An exposed β-sheet poses an awkward chemical problem: a binder must cover its hydrophobic side chains while finding partners for the charged ones between them. On this lipocalin-like domain-containing protein from Gammaproteobacteria, the site mixed valines, a leucine and a phenylalanine with glutamates and lysines, and the binder was a nanobody. Nothing was tested at the bench, so all structures and binding effects here were model predictions.

Target sequence: MSEKIDDFRFVHVSNTYSQNAEGQLVSQVNMKSETDMAVYGEVWSTLTFLQNYETPDAESGEVSFAGEAFHSDGTKTIGFQKGTWKKAGNHVWELEMVGKDSREGDLKTVSRISLETLIWEGSVFRL

Starting nanobody: QVQLQESGGGLVQAGGSLRLSCAASGSISSINLMGWYRQAPGKQREFVAISVGSVTLYAGSVKGRFTISRDNAKNTVYLQMNSLEPEDTAVYYCNVVGSLEEYWGQGTQVTVSA

Co-folded model of the target and the binder:
Amino acid sequence: MSEKIDDFRFVHVSNTYSQNAEGQLVSQVNMKSETDMAVYGEVWSTLTFLQNYETPDAESGEVSFAGEAFHSDGTKTIGFQKGTWKKAGNHVWELEMVGKDSREGDLKTVSRISLETLIWEGSVFRL
Amino acid sequence: QVQLQESGGGLVQAGGSLRLSCAASGSISSINLMGWYRQAPGKQREFVAISVGSVTLYAGSVKGRFTISRDNAKNTVYLQMNSLEPEDTAVYYCNVVGSLEEYWGQGTQVTVSA
């Protein structure tokens, strides 16, 4: 019943790690669209995971997204989302996020990411 | 497989309050995103409120009047609706996401009289 805007499949590019003021590990996972998305075109993005030092094996935590889409007509879209990750297998996580982008407005995404495949894939829904 | 049971709808005068509940059962260990949508007669279904982790998001038309909350021990999401207006009249649907699948309730009618 939710209106799907697009499906996506992103491939891994790189990771960057830091520690924030609260002492959490900040893992920035850079991903890009494997092929052009139907609505968004080519997307480059960062997933940011926050993990607590004291609980490295936690079953869930916070995740955020920031990215931009490059459309074939030369225009761009900027998007931000926040939500949660949950363990869903051996180094496989399910992500559920809400946010917005500058073209489609409010949206939610549901997805999974795997170290085994280095793929992040899922669906985007208009709110 | 997840089953959703909504309750708490009804008839209320403008300015009144209602609290909706949606209890999830079945294969519930993966549920994290929970939310409310509504559909008024002759209109498209619209998002009302979503809770995922520590994040909440509200439709502009309900900000400040509606509050989403959850009791994770009971796998239940609530929508506290205050300062109700006739324009809030709609069927309200519970929505949850678990293991990349969406689940929807059957809906509960809210009618706000002038």
């Amino acid at each position: 019943m939710s209106e799907k805007i697009d499906d996506f499949r992103f491939v891994h590019v790189s990771n960057t790690y830091s520690q924030n003021a609260e002492g959490q590990l900040v893992s920035q996972v850079n991903m890009k669209s494997e092929t052009d998305m139907a609505v968004y075109g080519e997307v480059w993005s960062t997933l940011t995971f926050l993990q607590n030092y004291e609980t490295p094996d936690a079953e869930s935590g916070e995740v955020s997204f920031a990215g931009e889409a490059f459309h074939s007509d030369g225009t761009k879209t900027i998007g931000f989302q926040k939500g949660t990750w949950k363990k869903a297998g051996n180094h496989v996580w399910e992500l559920e996020m809400v946010g917005k982008d500058s073209r489609e407005g409010d949206l939610k995404t549901v997805s999974r990411i795997s170290l085994e495949t280095l793929i992040w894939e899922g669906s985007v829904f208009r709110l | 497989q997840v089953q959703l049971q909504e309750s708490g709808g009804g008839l209320v005068q403008a300015g009144g309050s209602l609290r909706l509940s949606c209890a999830a059962s079945g294969s519930i260990s993966s549920i994290n995103l929970m939310g409310w949508y509504r559909q008024a007669p002759g209109k498209q279904r619209e998002f009302v409120a979503i809770s995922v982790g520590s994040v909440t998001l509200y439709a502009g038309s309900v900000k400040g009047r509606f509050t989403i909350s959850r009791d994770n021990a009971k796998n239940t999401v609530y929508l506290q609706m205050n300062s109700l207006e006739p324009e809030d009249t709609a069927v309200y649907y519970c929505n949850v996401v678990g293991s990349l699948e969406e689940y929807w309730g059957q809906g509960t009618q809210v009618t706000v009289s002038a």

Residues are numbered sequentially along each chain, without an antibody numbering scheme. Initially, CDR1 met target T84, K86 and E96, CDR2 lay over the strands carrying target G83 and V98, and CDR3 covered target V110. Binder Y37, N95 and E102 converged on target K108. Each round altered the template, meaning the best design so far, and every replacement was in the binder.

The first round combined S29->A and S30->F in CDR1, S54->G in CDR2 and L100->V in CDR3. The serines had only grazed target K86, E96 or E62, whereas L100 had packed against target E94, V110, S111 and R112. The variant scored far below the template, and no reliable complex emerged. Shortening the leucine may have cost packing, but the four changes could not be separated.

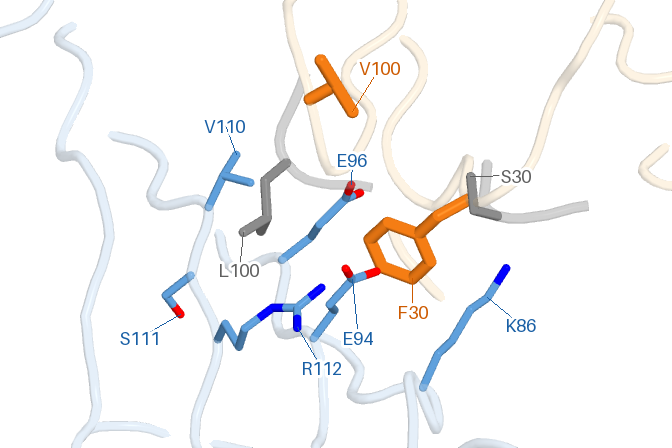
L100->V and S30->F near target K86, E96, V110 and R112, with old side chains gray, new ones orange and target residues blue. Here and below, any dashes link polar atoms that lie close in one sampled model; the description keeps to bonds found in a majority of the models.

G53->K put a long, charged side chain in CDR2, where glycine had just brushed target T84. This was expected to reduce affinity sharply. The model could not place the nanobody with confidence, suggesting that the turn needed either the clearance or the backbone freedom of glycine.

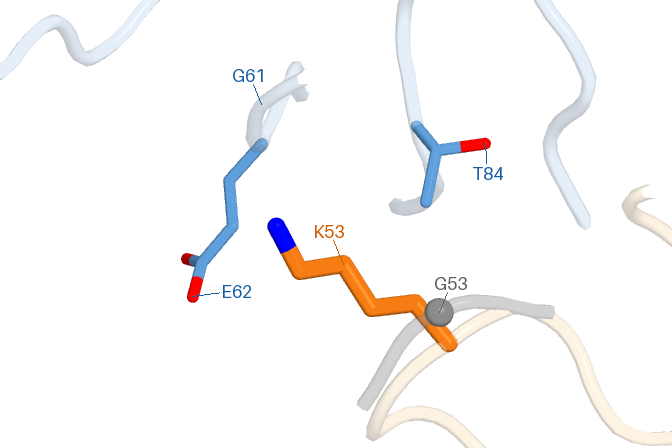
G53->K beside target G61, E62 and T84.

I50->L shifted the branch point of a CDR2 side chain resting on target V98 and L127. It scored below the template. Leucine kept both partners, and binder S30 even gained a backbone hydrogen bond to target K86, so the contacts did not explain the decline. Isoleucine's β-branching may simply have suited its strand better.

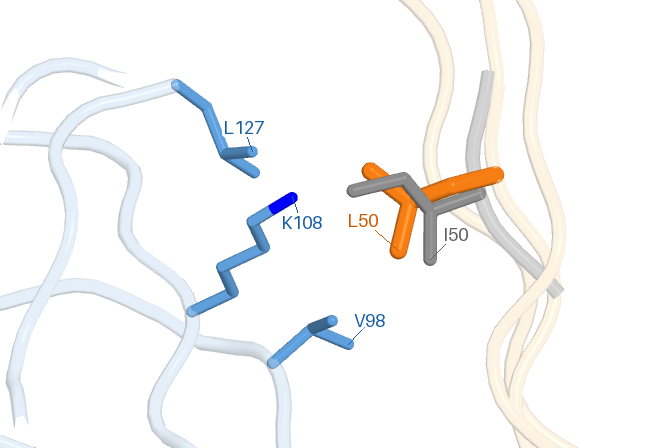
I50->L with target V98, K108 and L127.

Next came N32->Y in CDR1, replacing an asparagine that lay against target T84 and hydrogen-bonded to it. The replacement was expected to reduce affinity greatly. No dependable binding geometry was found, perhaps because the ring could not fit where the loop ran close to the sheet.

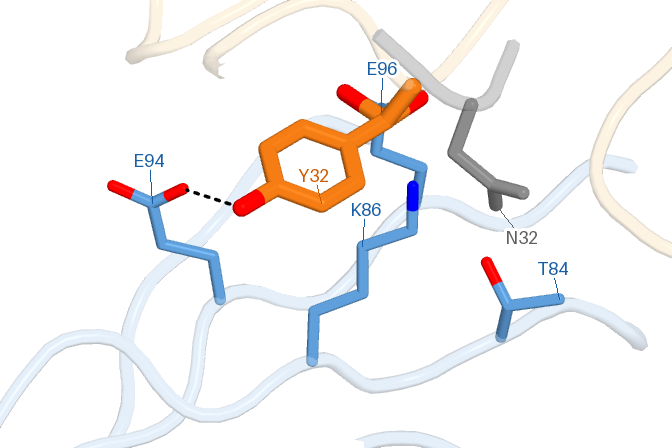
N32->Y near target T84, K86, E94 and E96.

V55->T exchanged a methyl for a hydroxyl on a CDR2 residue that leaned against target K82. Predicted affinity was essentially unchanged, and the template stayed. Threonine kept that contact, while binder L57 picked up target D106. Both side chains have nearly the same shape, which probably mattered more than polarity beside a flexible lysine.

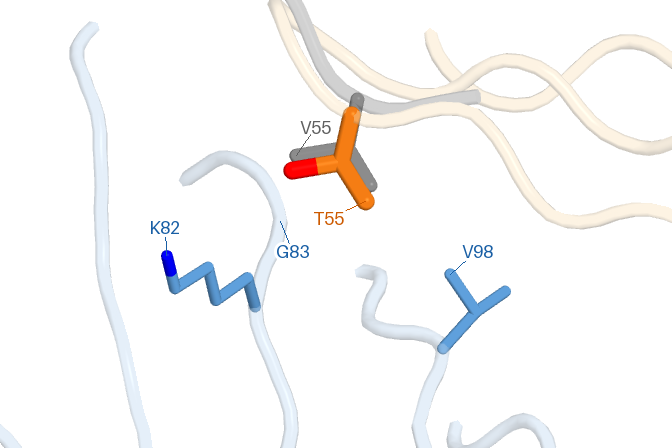
V55->T with target K82, G83 and V98.

In CDR3, G98->K replaced a glycine that had made only glancing contact with target E96. The variant scored above the template and took its place. The lysine found no lasting partner, but binder S30 now packed against target K86 and formed a backbone hydrogen bond to it, and binder L57 reached target D106. Similar contacts had appeared earlier without benefit, so a less flexible CDR3, or positive charge near the target's glutamates, seemed a likelier explanation.

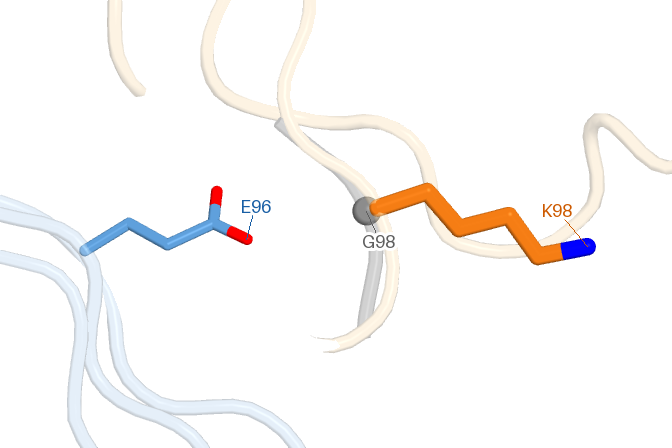
G98->K beside target E96.

G53->I tried a branched hydrophobe at the CDR2 glycine that skimmed target T84. A large drop in affinity was predicted. Isoleucine packed against target E62, G83 and T84, and binder L33 reached target K108, but binder N32 lost its hydrogen bond to target T84 and binder L57 left target D106. With lysine also disfavored here, the likely problem was having a bulky side chain at all.

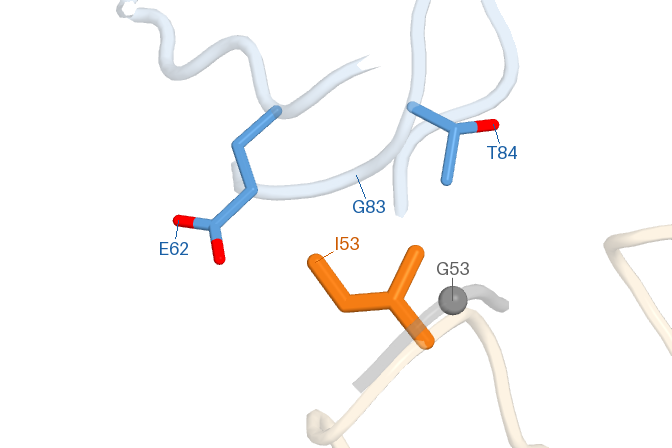
G53->I with target E62, G83 and T84.

M34->V shortened a CDR1 residue that had no persistent contact with the target. It was expected to enhance affinity and was carried forward. Valine made no contact either, yet the neighboring loop rearranged: binder I31 gained packing on target S60 and T84, plus a backbone hydrogen bond to T84. Meanwhile, binder S30 released target K86, and binder N32 lost its hydrogen bond to target T84. This position usually faces the nanobody core, so valine probably reseated CDR1 from behind.

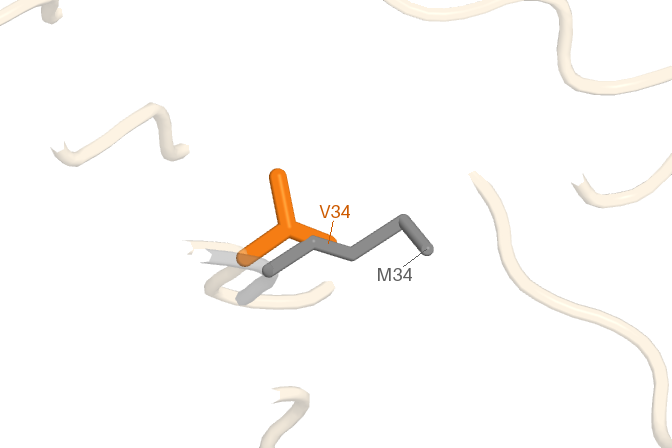
M34->V, with no target residue near enough to be drawn.

S54->N altered a CDR2 serine that by now hydrogen-bonded to target E62. It scored about level with the template and was not adopted. Asparagine made the same bond, so one polar donor apparently stood in for another.

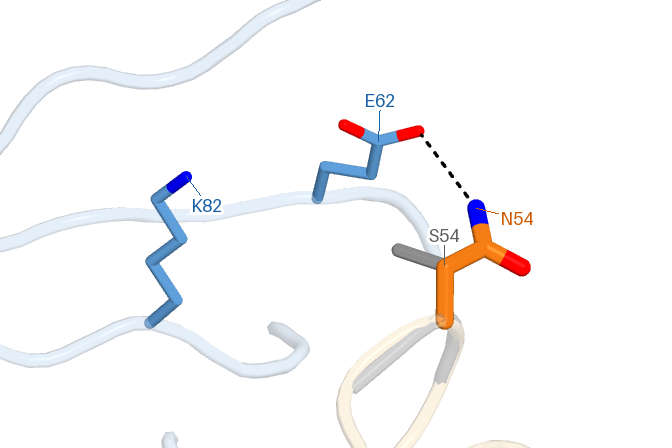
S54->N near target E62 and K82.

At the base of CDR3, N95->Y enlarged one of the residues hydrogen-bonded to target K108. The result scored well below the template, by a wide margin. Tyrosine retained a hydrogen bond and added packing against the lysine, but binder L33 lost target V98 and binder W104 lost target S2. The ring may have wedged the surfaces apart at an already crowded spot.

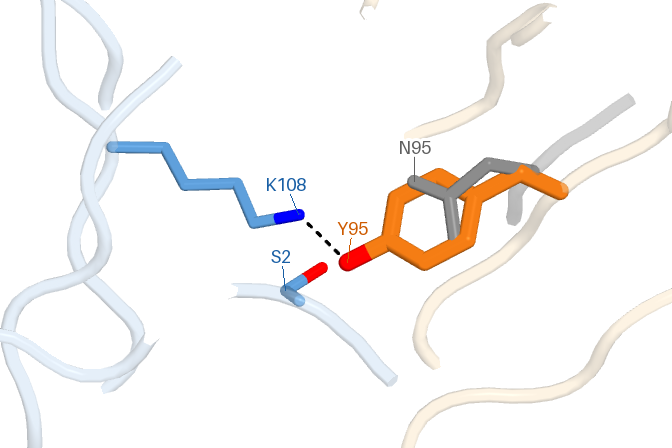
N95->Y with target S2 and K108.

The following round joined I31->G, V52->I, K98->R and L100->F. Binder I31 had contacted target S60, T84 and K86, while V52 covered target G83, T84, E96 and V98. Binder K98 had scarcely reached target E96, and L100 occupied its patch around target V110. Together, the replacements were expected to reduce affinity severely. Glycine kept the backbone hydrogen bond to target T84 but gave up the packing, and the other three had the same partners as before. Elsewhere, binder V55 lost target V98, and binder E102 took over from W104 in packing on target S2. Lost CDR1 packing or extra bulk could each have contributed, but no single cause was isolated.

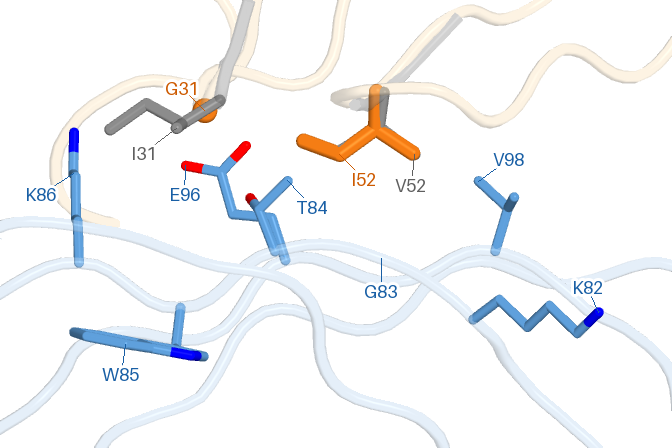
V52->I and I31->G with target G83, T84, K86, E96 and V98.

N32->P, L57->D, S99->T and E102->V were then made together, spanning all three CDRs. Binder N32, L57 and S99 had only fringe contacts, with target E96, L127 and the E94/E96 pair respectively. Binder E102, however, had hydrogen-bonded to target S2 and formed a salt bridge with target K108. The combination scored far below the template, and the model settled on no credible complex. Valine could not have supplied that salt bridge, though a proline in CDR1 or a new charge near target L127 might also have been responsible.

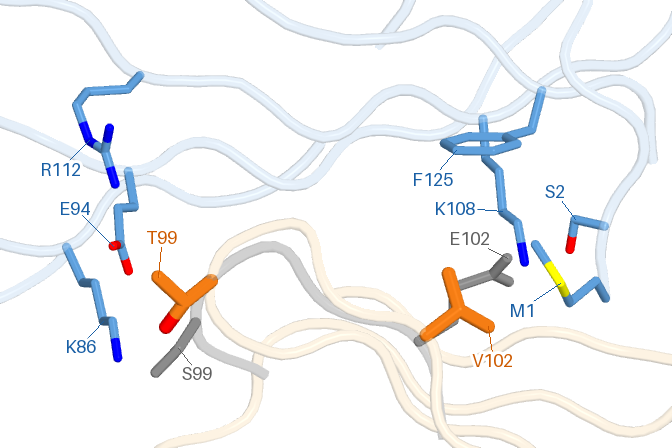
E102->V and S99->T near target S2, E94, K108 and R112, with the variant superimposed on the template's pose.

Another round brought S30->N and I31->A in CDR1, T56->I in CDR2 and V97->F in CDR3. Binder S30 had hovered near target T84, I31 had rested on target S60, T84 and K86, T56 had no regular partner, and V97 had packed against target E96 and V110. This set was expected to enhance affinity, and all four entered the template. Phenylalanine exchanged target E96 for K108 and F125 while keeping V110. Alanine gave up target S60 but preserved the other packing and the backbone hydrogen bond, and N30 and I56 added no firm contacts. Binder E102 again displaced W104 in packing on target S2. An aromatic ring reaching a hydrophobic patch was an appealing explanation, but it was never tested alone.

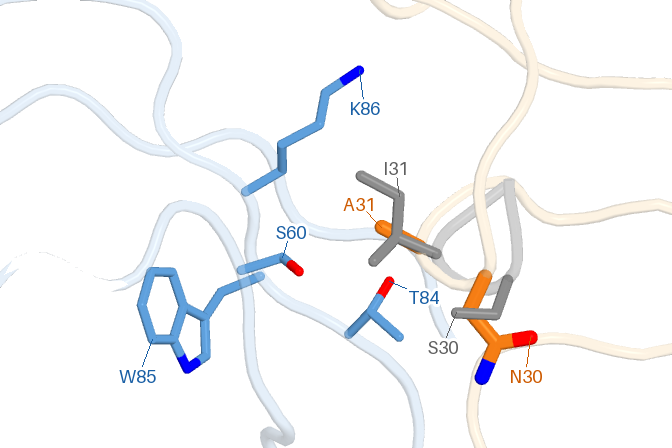
I31->A and S30->N near target S60, T84 and K86.

E102->K reversed the charge of the CDR3 glutamate that engaged target S2 and paired with target K108. It was expected to reduce affinity drastically. Lysine still hydrogen-bonded to target S2 and now touched target F125, while binder R45 gained a backbone hydrogen bond to target M1 as binder W104 lost hold of that residue. The salt bridge was gone, however, which pointed to negative charge as the glutamate's main contribution.

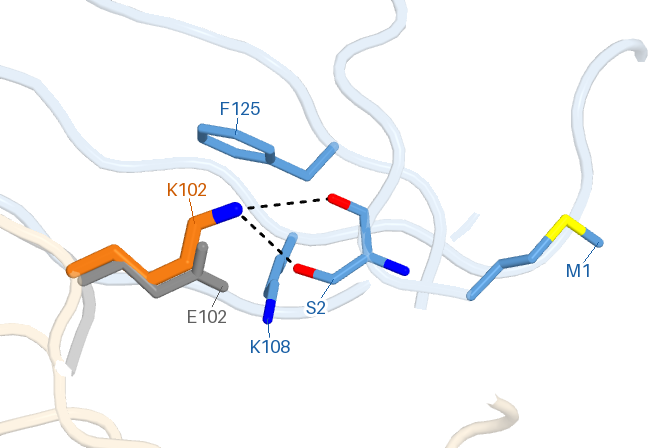
E102->K with target M1, S2, K108 and F125.

S54->R lengthened the CDR2 serine, which in this template only grazed target E62. The variant scored roughly even with the template, which was retained. Arginine did form a salt bridge with that glutamate. At an exposed edge, such a pair may barely repay the cost of shedding water and ordering a long side chain.

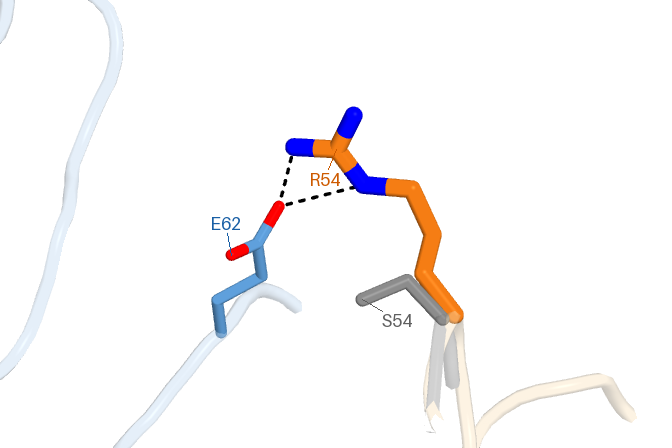
S54->R beside target E62.

V52->R introduced charge at the CDR2 valine seated on target G83, T84, E96 and V98. It scored far below the template. No trustworthy pose remained, despite the prospect of pairing with target E96. The shallow space over the target's glycine probably accommodated only a compact side chain.

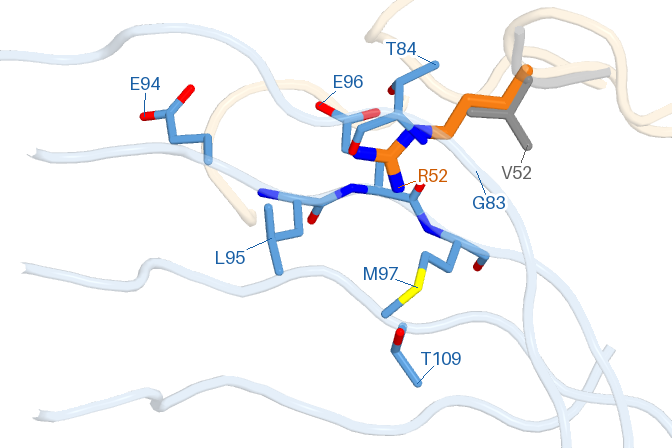
V52->R near target G83, T84 and E96, with the variant superimposed on the template's pose.

S99->D added an acid to CDR3 where serine had lightly touched target E94 and E96. No appreciable change in affinity was expected, and the template was kept. Aspartate sat close to the like charge of target E94, but water at this margin may have screened the repulsion.

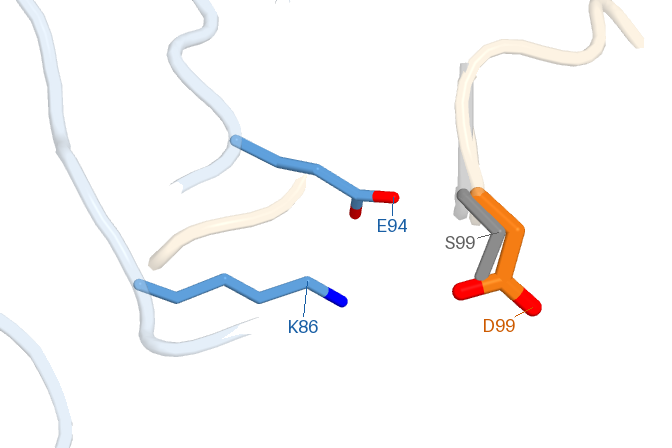
S99->D near target K86 and E94.

The best design overall carried S30->N, I31->A, M34->V, T56->I, V97->F and G98->K. It scored far above the starting nanobody, and its interface was predicted with confidence.

Final nanobody: QVQLQESGGGLVQAGGSLRLSCAASGSISNANLVGWYRQAPGKQREFVAISVGSVILYAGSVKGRFTISRDNAKNTVYLQMNSLEPEDTAVYYCNVFKSLEEYWGQGTQVTVSA

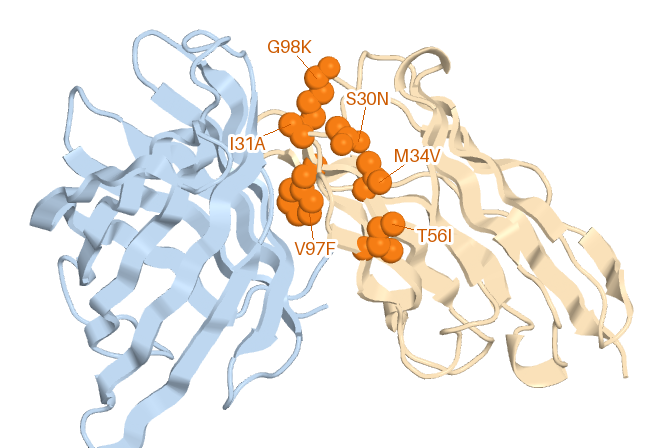
The final complex, with the target pale blue, the binder pale orange and side chains that differ from the start as orange spheres.

The predictions favored a binder that surrounded target K108 with an acid at position 102, a compact asparagine at 95 and the hydroxyl of Y37. Hydrophobic binder residues carried much of the rest: V52 over target G83 and V98, I50 and F47 on target L127, and L100 beside target V110. Binder F97 reached target F125, although its benefit was seen only in combination. CDR1 held target T84 and E96 through backbone hydrogen bonds at binder positions 31 and 33, with valine preferred behind them at 34. Lysine was favored over glycine at binder position 98 despite having no steady partner, while 54, 55 and 99 tolerated the polar replacements tested singly. The things to avoid, by these predictions, were bulky side chains at binder positions 32, 53 and 95, arginine at 52, leucine at 50 and positive charge at 102, even where they offered additional contacts.